# Substitutions in a nanobody designed against a Paeniclostridium sordellii ASCH domain

The target is an ASCH domain-containing protein from Paeniclostridium sordellii.

Target sequence: MKHIMHLKNDYFNLIDKNLKSIELRIYDQKRRLISVGDNIEFVNSLDAKTSILVEVTNIEIFRSFKDLIEHTDKKLLGWAHLSEDTILDKLREIYSIDDENKFGVVKITFKKIER

Starting nanobody, numbered sequentially along the chain: QVQLQESGGGLVQPGGSLRLSCAASGDLSGLIDMGWYRQSPGKQRELVATITSNGIALHVYSVKGRFTISRENAKNAWYLQMNSLKPEDTGVYYCHAMLYRDRRSWGQGTQVTVSS

Folding the sequences together gives this model.
Amino acid sequence: MKHIMHLKNDYFNLIDKNLKSIELRIYDQKRRLISVGDNIEFVNSLDAKTSILVEVTNIEIFRSFKDLIEHTDKKLLGWAHLSEDTILDKLREIYSIDDENKFGVVKITFKKIER
Amino acid sequence: QVQLQESGGGLVQPGGSLRLSCAASGDLSGLIDMGWYRQSPGKQRELVATITSNGIALHVYSVKGRFTISRENAKNAWYLQMNSLKPEDTGVYYCHAMLYRDRRSWGQGTQVTVSS
Repeated sequence: MKHIMHLKNDYFNLIDKNLKSIELRIYDQKRRLISVGDNIEFVNSLDAKTSILVEVTNIEIFRSFKDLIEHTDKKLLGWAHLSEDTILDKLREIYSIDDENKFGVVKITFKKIER
Repeated sequence: QVQLQESGGGLVQPGGSLRLSCAASGDLSGLIDMGWYRQSPGKQRELVATITSNGIALHVYSVKGRFTISRENAKNAWYLQMNSLKPEDTGVYYCHAMLYRDRRSWGQGTQVTVSS
């Protein structure tokens, strides 16, 4: 099964350079449809004509982004240079605490599909 | 409409085990996943475990290795086996089903108390 997800240009480029291999999201109904072995097409939000195809290798759920970050290598998220507190502040700007509590959160591990 | 009924809660000592059951009735068309949430005193309801409509089981990190979600397709039922229970597992456990278009159904809740 193939899923389409959008990424900001900076994170898109990190995947392209094989520097980011983990994505995090609210575990909403769309993310609940993603299984190990599925494909994700990451579309660059800056340029919708560019995309990267990846294969899902692991899925893990957490009650909160705090718990997720505590159990994740920040480098693989693309945030090697940020403290956990700074990362959590950035996530609060993107995702509401209500959605986090309502749905939980998901850590998606993937590998790029090369031609 | 989906109706969910939990059973199996109770009082248990730390280190003990309980098995929660959820029986579903009604129209399960468009089912995405089913699972368990819990609410501890003074806290928000939080996700514990899910199992997808195709049988993929996932557990939040804090219960991984201690809790096991499972389902019985023939009975439209799913279960939460809870082993090595700790006082922090105390709370009301809610059976949950998620269907398409953000439709969510909840059971009435079953109390789990881990006494020490």

All structures and outcomes below are computational predictions, and none has been tested experimentally.

## Round 1: L58F

The L58F variant is set against the starting design, and its predicted binding is far inferior. Binder L58, in CDR2, rests against I59 and I61 on a target strand. With phenylalanine, the complex cannot be modelled reliably. Both side chains are hydrophobic, so the larger, rigid ring may simply fit this surface poorly. The starting design remains the incumbent.

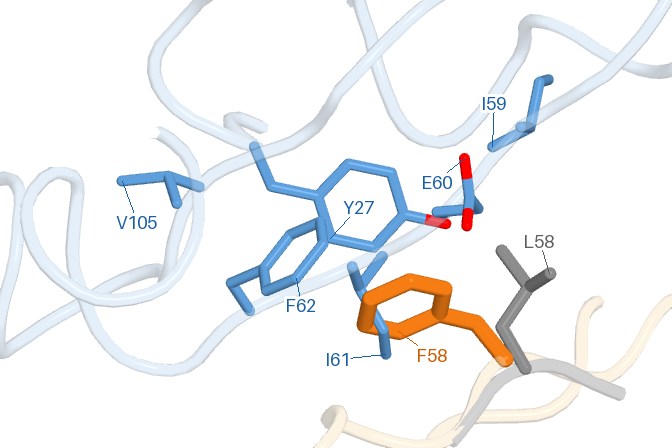
L58F is laid onto the earlier design's pose near target I59 and I61, with the old side chain gray, the new one orange and target residues blue. Only one of the repeated predictions is pictured each time, with dashes for its possible hydrogen bonds; the text goes by what most predictions agree on, which may be fewer bonds.

## Round 2: R104S

Bearing the R104S substitution, the binder is predicted to bind more strongly. Binder R104, in CDR3, lies against target K102 and hydrogen-bonds to its backbone, but also brings two positive charges together. Serine makes no lasting contact, while binder L99 gains a backbone hydrogen bond to target Q29. Relief of charge repulsion plausibly outweighs the contacts given up. R104S is carried forward.

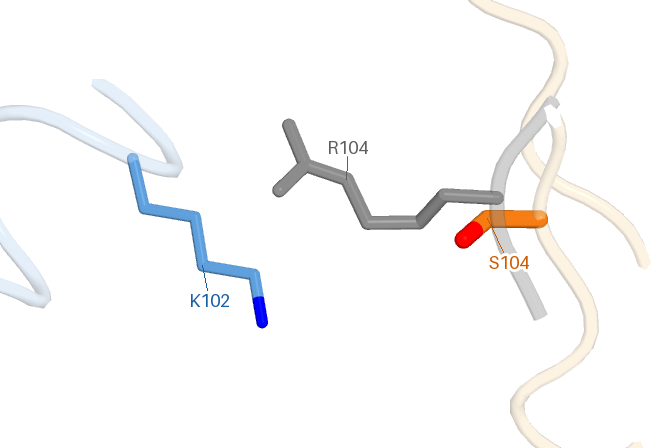
R104S is shown beside target K102.

## Round 3: T50V

T50V, when placed in the incumbent, favorably shifts predicted binding. Binder T50, in CDR2, only grazes target Y27, R32 and I61, whereas valine settles against the Y27 ring. The substitution replaces a hydroxyl with a methyl group at almost constant size, which probably suits the largely nonpolar surroundings. T50V is carried forward.

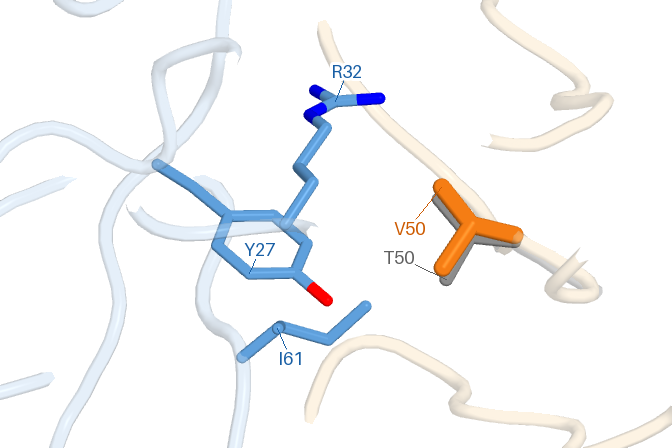
T50V is shown with target Y27, R32 and I61.

## Round 4: D33N

What D33N does to predicted binding is weaken it. Binder D33, in CDR1, forms a salt bridge with R32 on a target helix, and asparagine retains only a hydrogen bond. The amide appears to be a poorer partner here than the similarly shaped carboxylate, although this does not establish that the position requires a charge. The incumbent stands.

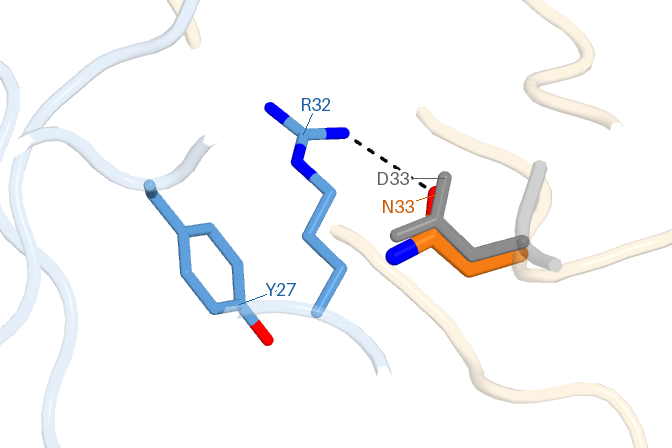
D33N is shown with target Y27 and R32.

## Round 5: D33R, L58S and Y100D

For the variant combining D33R, L58S and Y100D, the predicted strength of binding shrinks sharply. In the incumbent, binder D33 pairs with target R32, binder L58 covers target I59 and I61, and binder Y100, in CDR3, leans on target L33. The variant has no dependable binding geometry. Arginine facing arginine is a likely liability, as is the loss of hydrophobic surface, but the effects cannot be separated. None of the substitutions is kept.

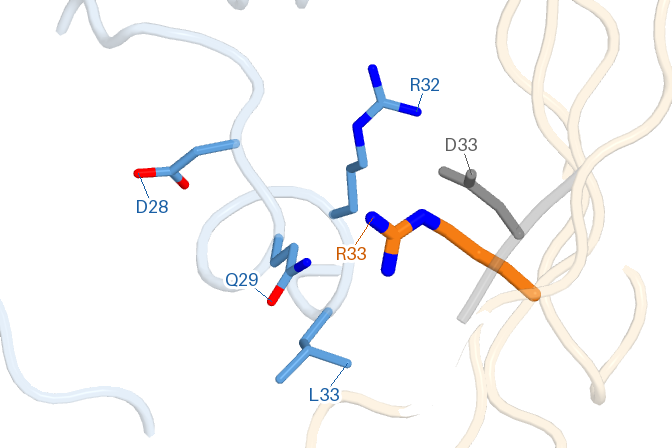
D33R is shown with target D28, Q29, R32 and L33.

## Round 6: M98R

Predicted affinity for the M98R variant goes down steeply. Binder M98, in CDR3, nestles among the helical target residues Q29, R32 and F103. With arginine, the position of the binder becomes uncertain. A flexible, uncharged methionine can conform to such a site, whereas arginine would probably crowd it and place a positive charge beside target R32. M98 stays.

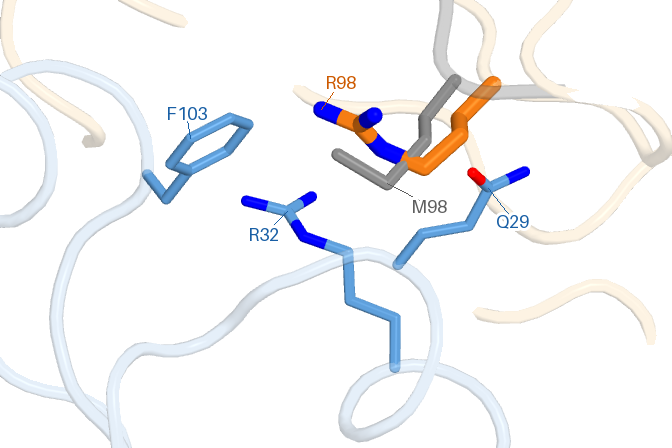
M98R is shown with target Q29, R32 and F103.

## Round 7: Y100F

The Y100F variant is set against the incumbent, and its predicted binding is essentially indistinguishable. Tyrosine and phenylalanine at this CDR3 position both lie against target L33, suggesting that the hydroxyl contributes little. The incumbent keeps Y100.

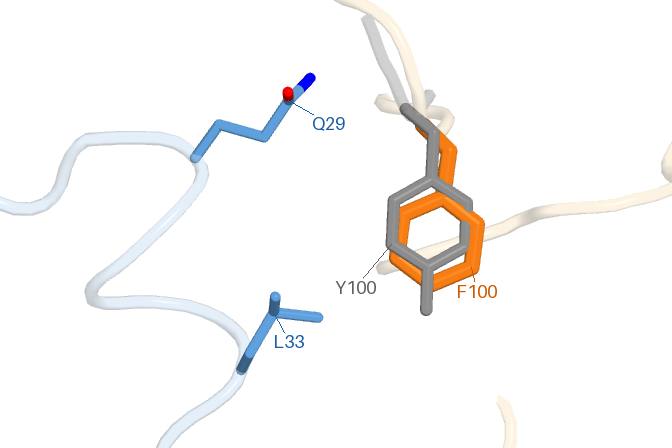
Y100F is shown with target Q29 and L33.

## Round 8: I56T

Bearing the I56T substitution, the binder is expected to bind with about the same strength. Neither side chain at this CDR2 position touches the target consistently, which likely explains why a smaller, more polar residue makes little difference. The incumbent is unchanged.

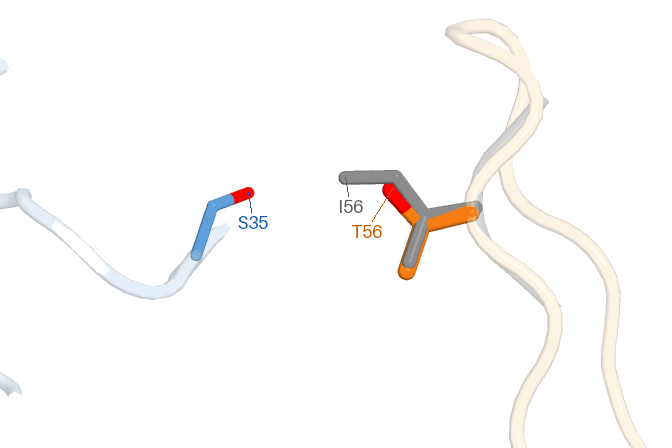
I56T is shown with target S35.

## Round 9: D102I

D102I, when placed in the incumbent, unfavorably shifts predicted binding. Binder D102, in CDR3, makes a backbone hydrogen bond to target Q29, and isoleucine preserves it, so the contacts do not explain the decline. A branched hydrophobic residue may suit this loop position less well than an acidic one. D102 stays.

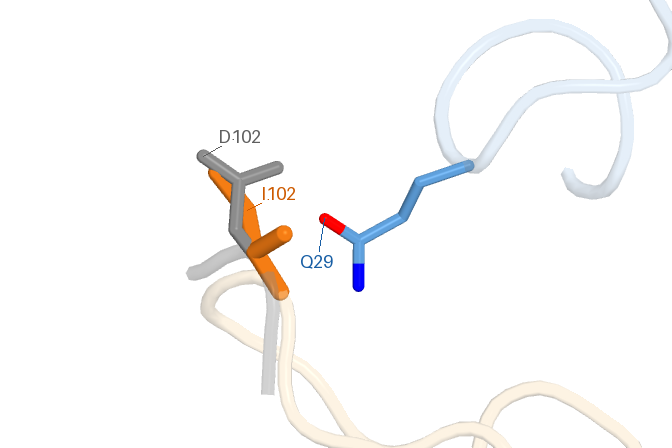
D102I is shown beside target Q29.

## Round 10: Y100N

What Y100N does to predicted binding is leave it much as it is. Asparagine gives up the contact that binder Y100 makes with target L33 and merely brushes target Q29. Together with round 7, this suggests that even the aromatic ring is dispensable. The incumbent stands.

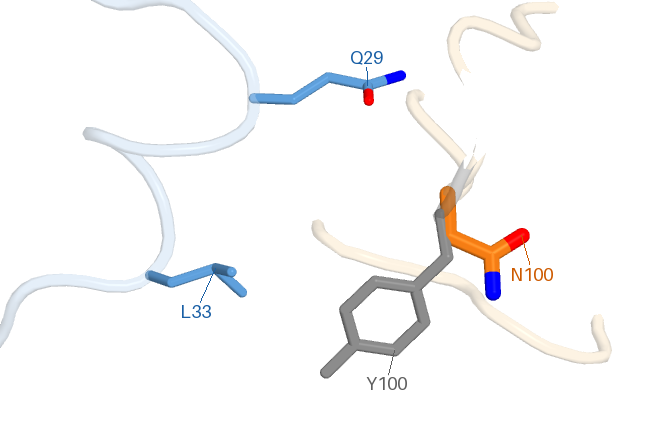
Y100N is shown with target Q29 and L33.

## Round 11: I32V, Y100V and D102T

For the variant combining I32V, Y100V and D102T, the predicted strength of binding shrinks. Binder I32, in CDR1, spans target Q29, R32 and L33, while the shorter valine reaches only Q29. Binder V100 leaves target L33 and scarcely meets Q29. Binder T102 keeps the backbone hydrogen bond to target Q29, adds further hydrogen bonding to it and touches target F103, but binder L99 loses its backbone bond to Q29. The losses along this helix may outweigh the gains, although no single substitution can be blamed. None is kept.

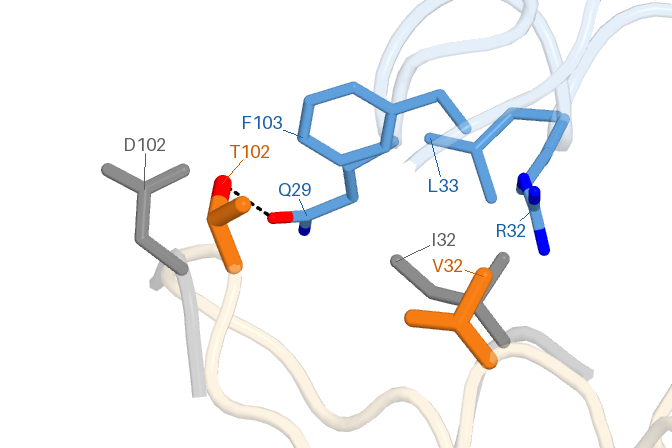
I32V and D102T are shown with target Q29, R32, L33 and F103.

## Round 12: D33S, I56T and Y100K

Predicted affinity for the variant combining D33S, I56T and Y100K goes up. Binder S33 hydrogen-bonds to target R32 in place of the salt bridge, binder T56 lightly touches target S35, and binder K100 lets go of target L33. Elsewhere, binder D102 gains a hydrogen bond to target Q29, and binder I32 no longer rests on target R32.

The salt bridge is evidently not essential. Since asparagine also hydrogen-bonds to target R32 yet fares worse in round 4, the compactness of serine or the accompanying changes may matter. I56T alone is neutral in round 8, but the gain cannot be assigned to any one substitution. All three are carried forward.

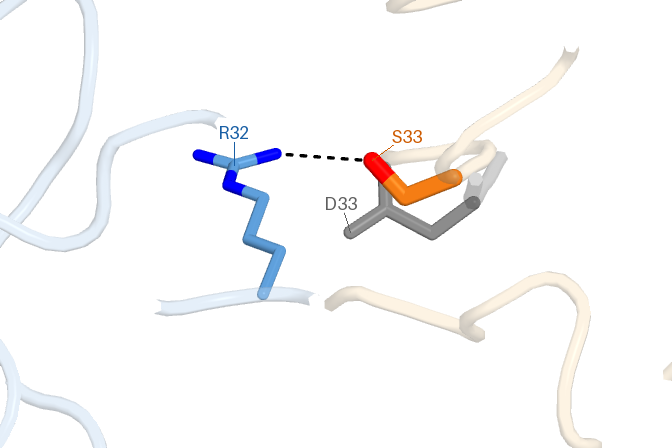
D33S is shown beside target R32.

## Round 13: D102E

The D102E variant is set against the incumbent, and its predicted binding is roughly equivalent. Glutamate keeps the negative charge but reduces the hydrogen bond from binder D102 to target Q29 to a glancing contact. That bond therefore seems not to be decisive. The incumbent keeps D102.

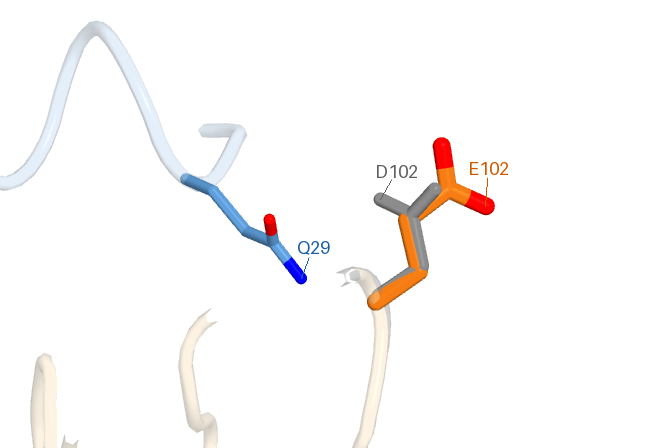
D102E is shown beside target Q29.

## Round 14: I32D, L58F and L99I

Bearing the I32D, L58F and L99I substitutions, the binder is predicted to bind far less strongly. In the incumbent, binder I32 touches target Q29, binder L99 makes a backbone hydrogen bond to it, and binder L58 lies across target Y27, I59 and I61. No trustworthy arrangement emerges for the variant. L58F is similarly damaging alone in round 1 and could suffice here, leaving the effects of I32D and L99I unresolved. None is kept.

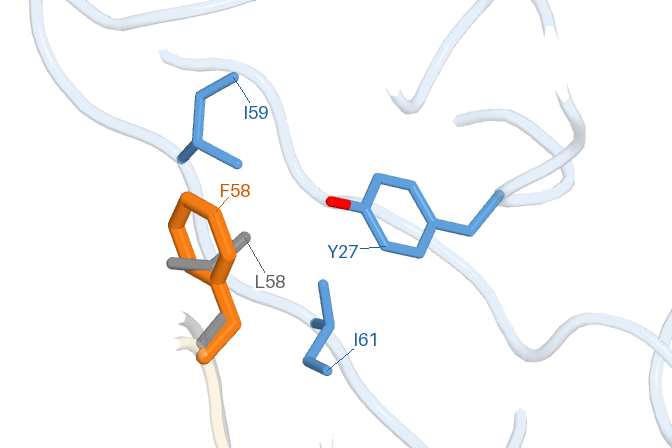
L58F is shown with target Y27, I59 and I61.

## Round 15: N54Y, H59F and M98T

N54Y, H59F and M98T, when placed together in the incumbent, shift predicted binding very unfavorably. The CDR2 residues make only marginal contacts beforehand, binder N54 with target L33 and S35, and binder H59 with target I61. Binder M98 sits firmly against target Q29, R32 and F103. The variant cannot be placed on the target with confidence. Threonine may be too short to fill the methionine site, but the new aromatic rings could also interfere. The incumbent stands.

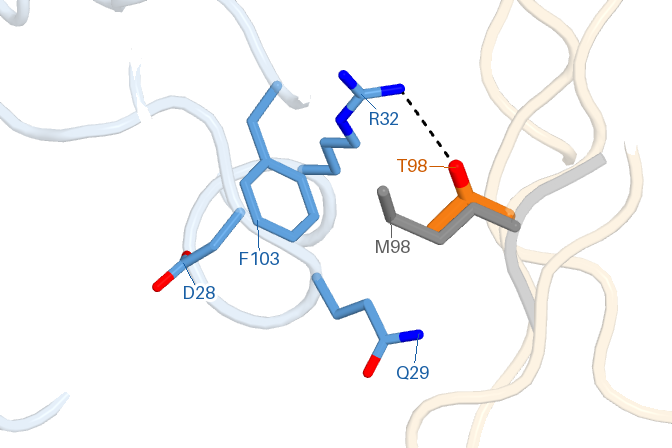
M98T is shown with target D28, Q29, R32 and F103.

## Round 16: S33R

What S33R does to predicted binding is weaken it greatly. Binder S33 hydrogen-bonds to target R32, and arginine in its place leaves the complex poorly defined. This isolates a residue also present in round 5 and suggests that a long, positive side chain opposite target R32 is enough to disrupt the interface, through repulsion, crowding or both. S33 stays.

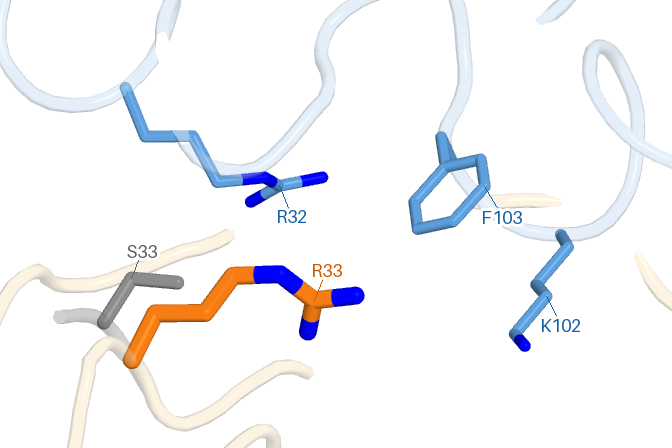
S33R is shown with target R32, K102 and F103.

## Round 17: T52A, N54E and T56W

For the variant combining T52A, N54E and T56W, the predicted strength of binding shrinks markedly. Within CDR2, binder A52 loses the light contacts of threonine with target Y27 and R32, and binder E54 loses those of asparagine with target L33 and S35. Binder W56 presses against target S35, while binder D102 loses its hydrogen bond to target Q29. These modest changes do not readily explain so large a decline, although the substitutions may jointly reshape the loop. None is kept.

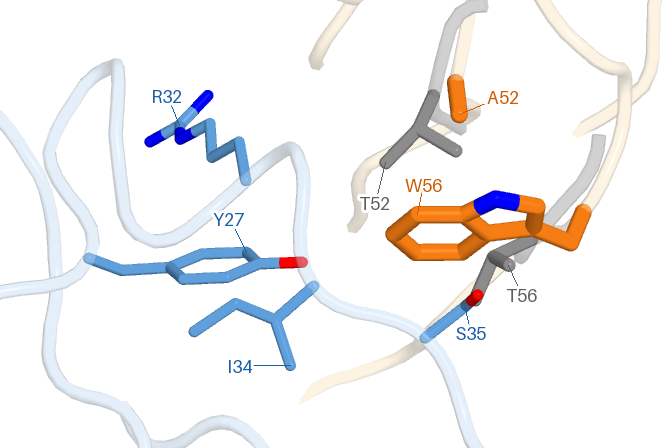
T56W and T52A are shown with target Y27, R32, I34 and S35.

## Final design and the preferences of the target

The best design overall is the incumbent from round 12, carrying D33S, T50V, I56T, Y100K and R104S. It is predicted to bind far better than the starting design, and its interface is modelled with confidence.

Final sequence: QVQLQESGGGLVQPGGSLRLSCAASGDLSGLISMGWYRQSPGKQRELVAVITSNGTALHVYSVKGRFTISRENAKNAWYLQMNSLKPEDTGVYYCHAMLKRDRSSWGQGTQVTVSS

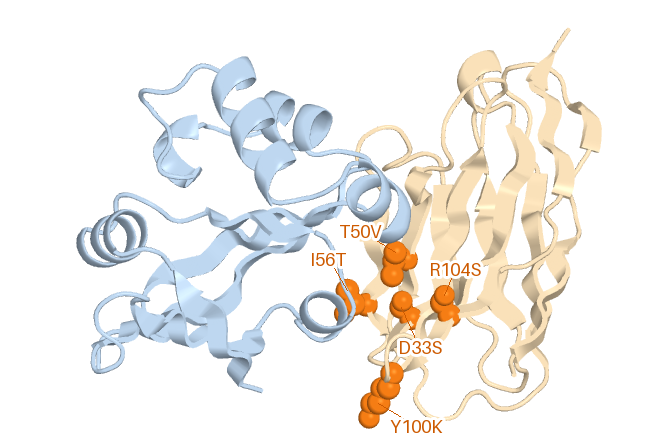
The final complex is shown with the target pale blue, the binder pale orange and the side chains that differ from the start as orange spheres.

The predictions favor moderately sized aliphatic side chains over the target's hydrophobic patch, with binder V50 against target Y27 and I61, and binder L58 against target Y27, I59 and I61. At the helical site formed by target Q29, R32 and F103, they favor the flexible, uncharged binder M98. Binder position 33 is best served by a small hydrogen-bonding partner for target R32, either aspartate or, in the final combination, serine. Target Q29 is also engaged by binder I32, the backbone of L99 and D102, where either acidic residue serves. Binder positions 56 and 100 tolerate the modest changes tried singly.

The framework supplies much of the remaining interface, although its contribution is untested by substitution. Binder Y37 hydrogen-bonds to target R32 and the K102 backbone, and binder E46 forms a salt bridge with target R63, despite the like charge of binder R38 nearby. Binder V60 and Y61 cover target I61, F62 and H71 between them, while binder Q44 and L47 meet target N101 and G104, respectively.

Above all, the predictions disfavor arginine at binder positions 33, 98 and 104, close to the positive charges of target R32 and K102. They also argue against phenylalanine at binder position 58, asparagine at 33 and isoleucine at 102.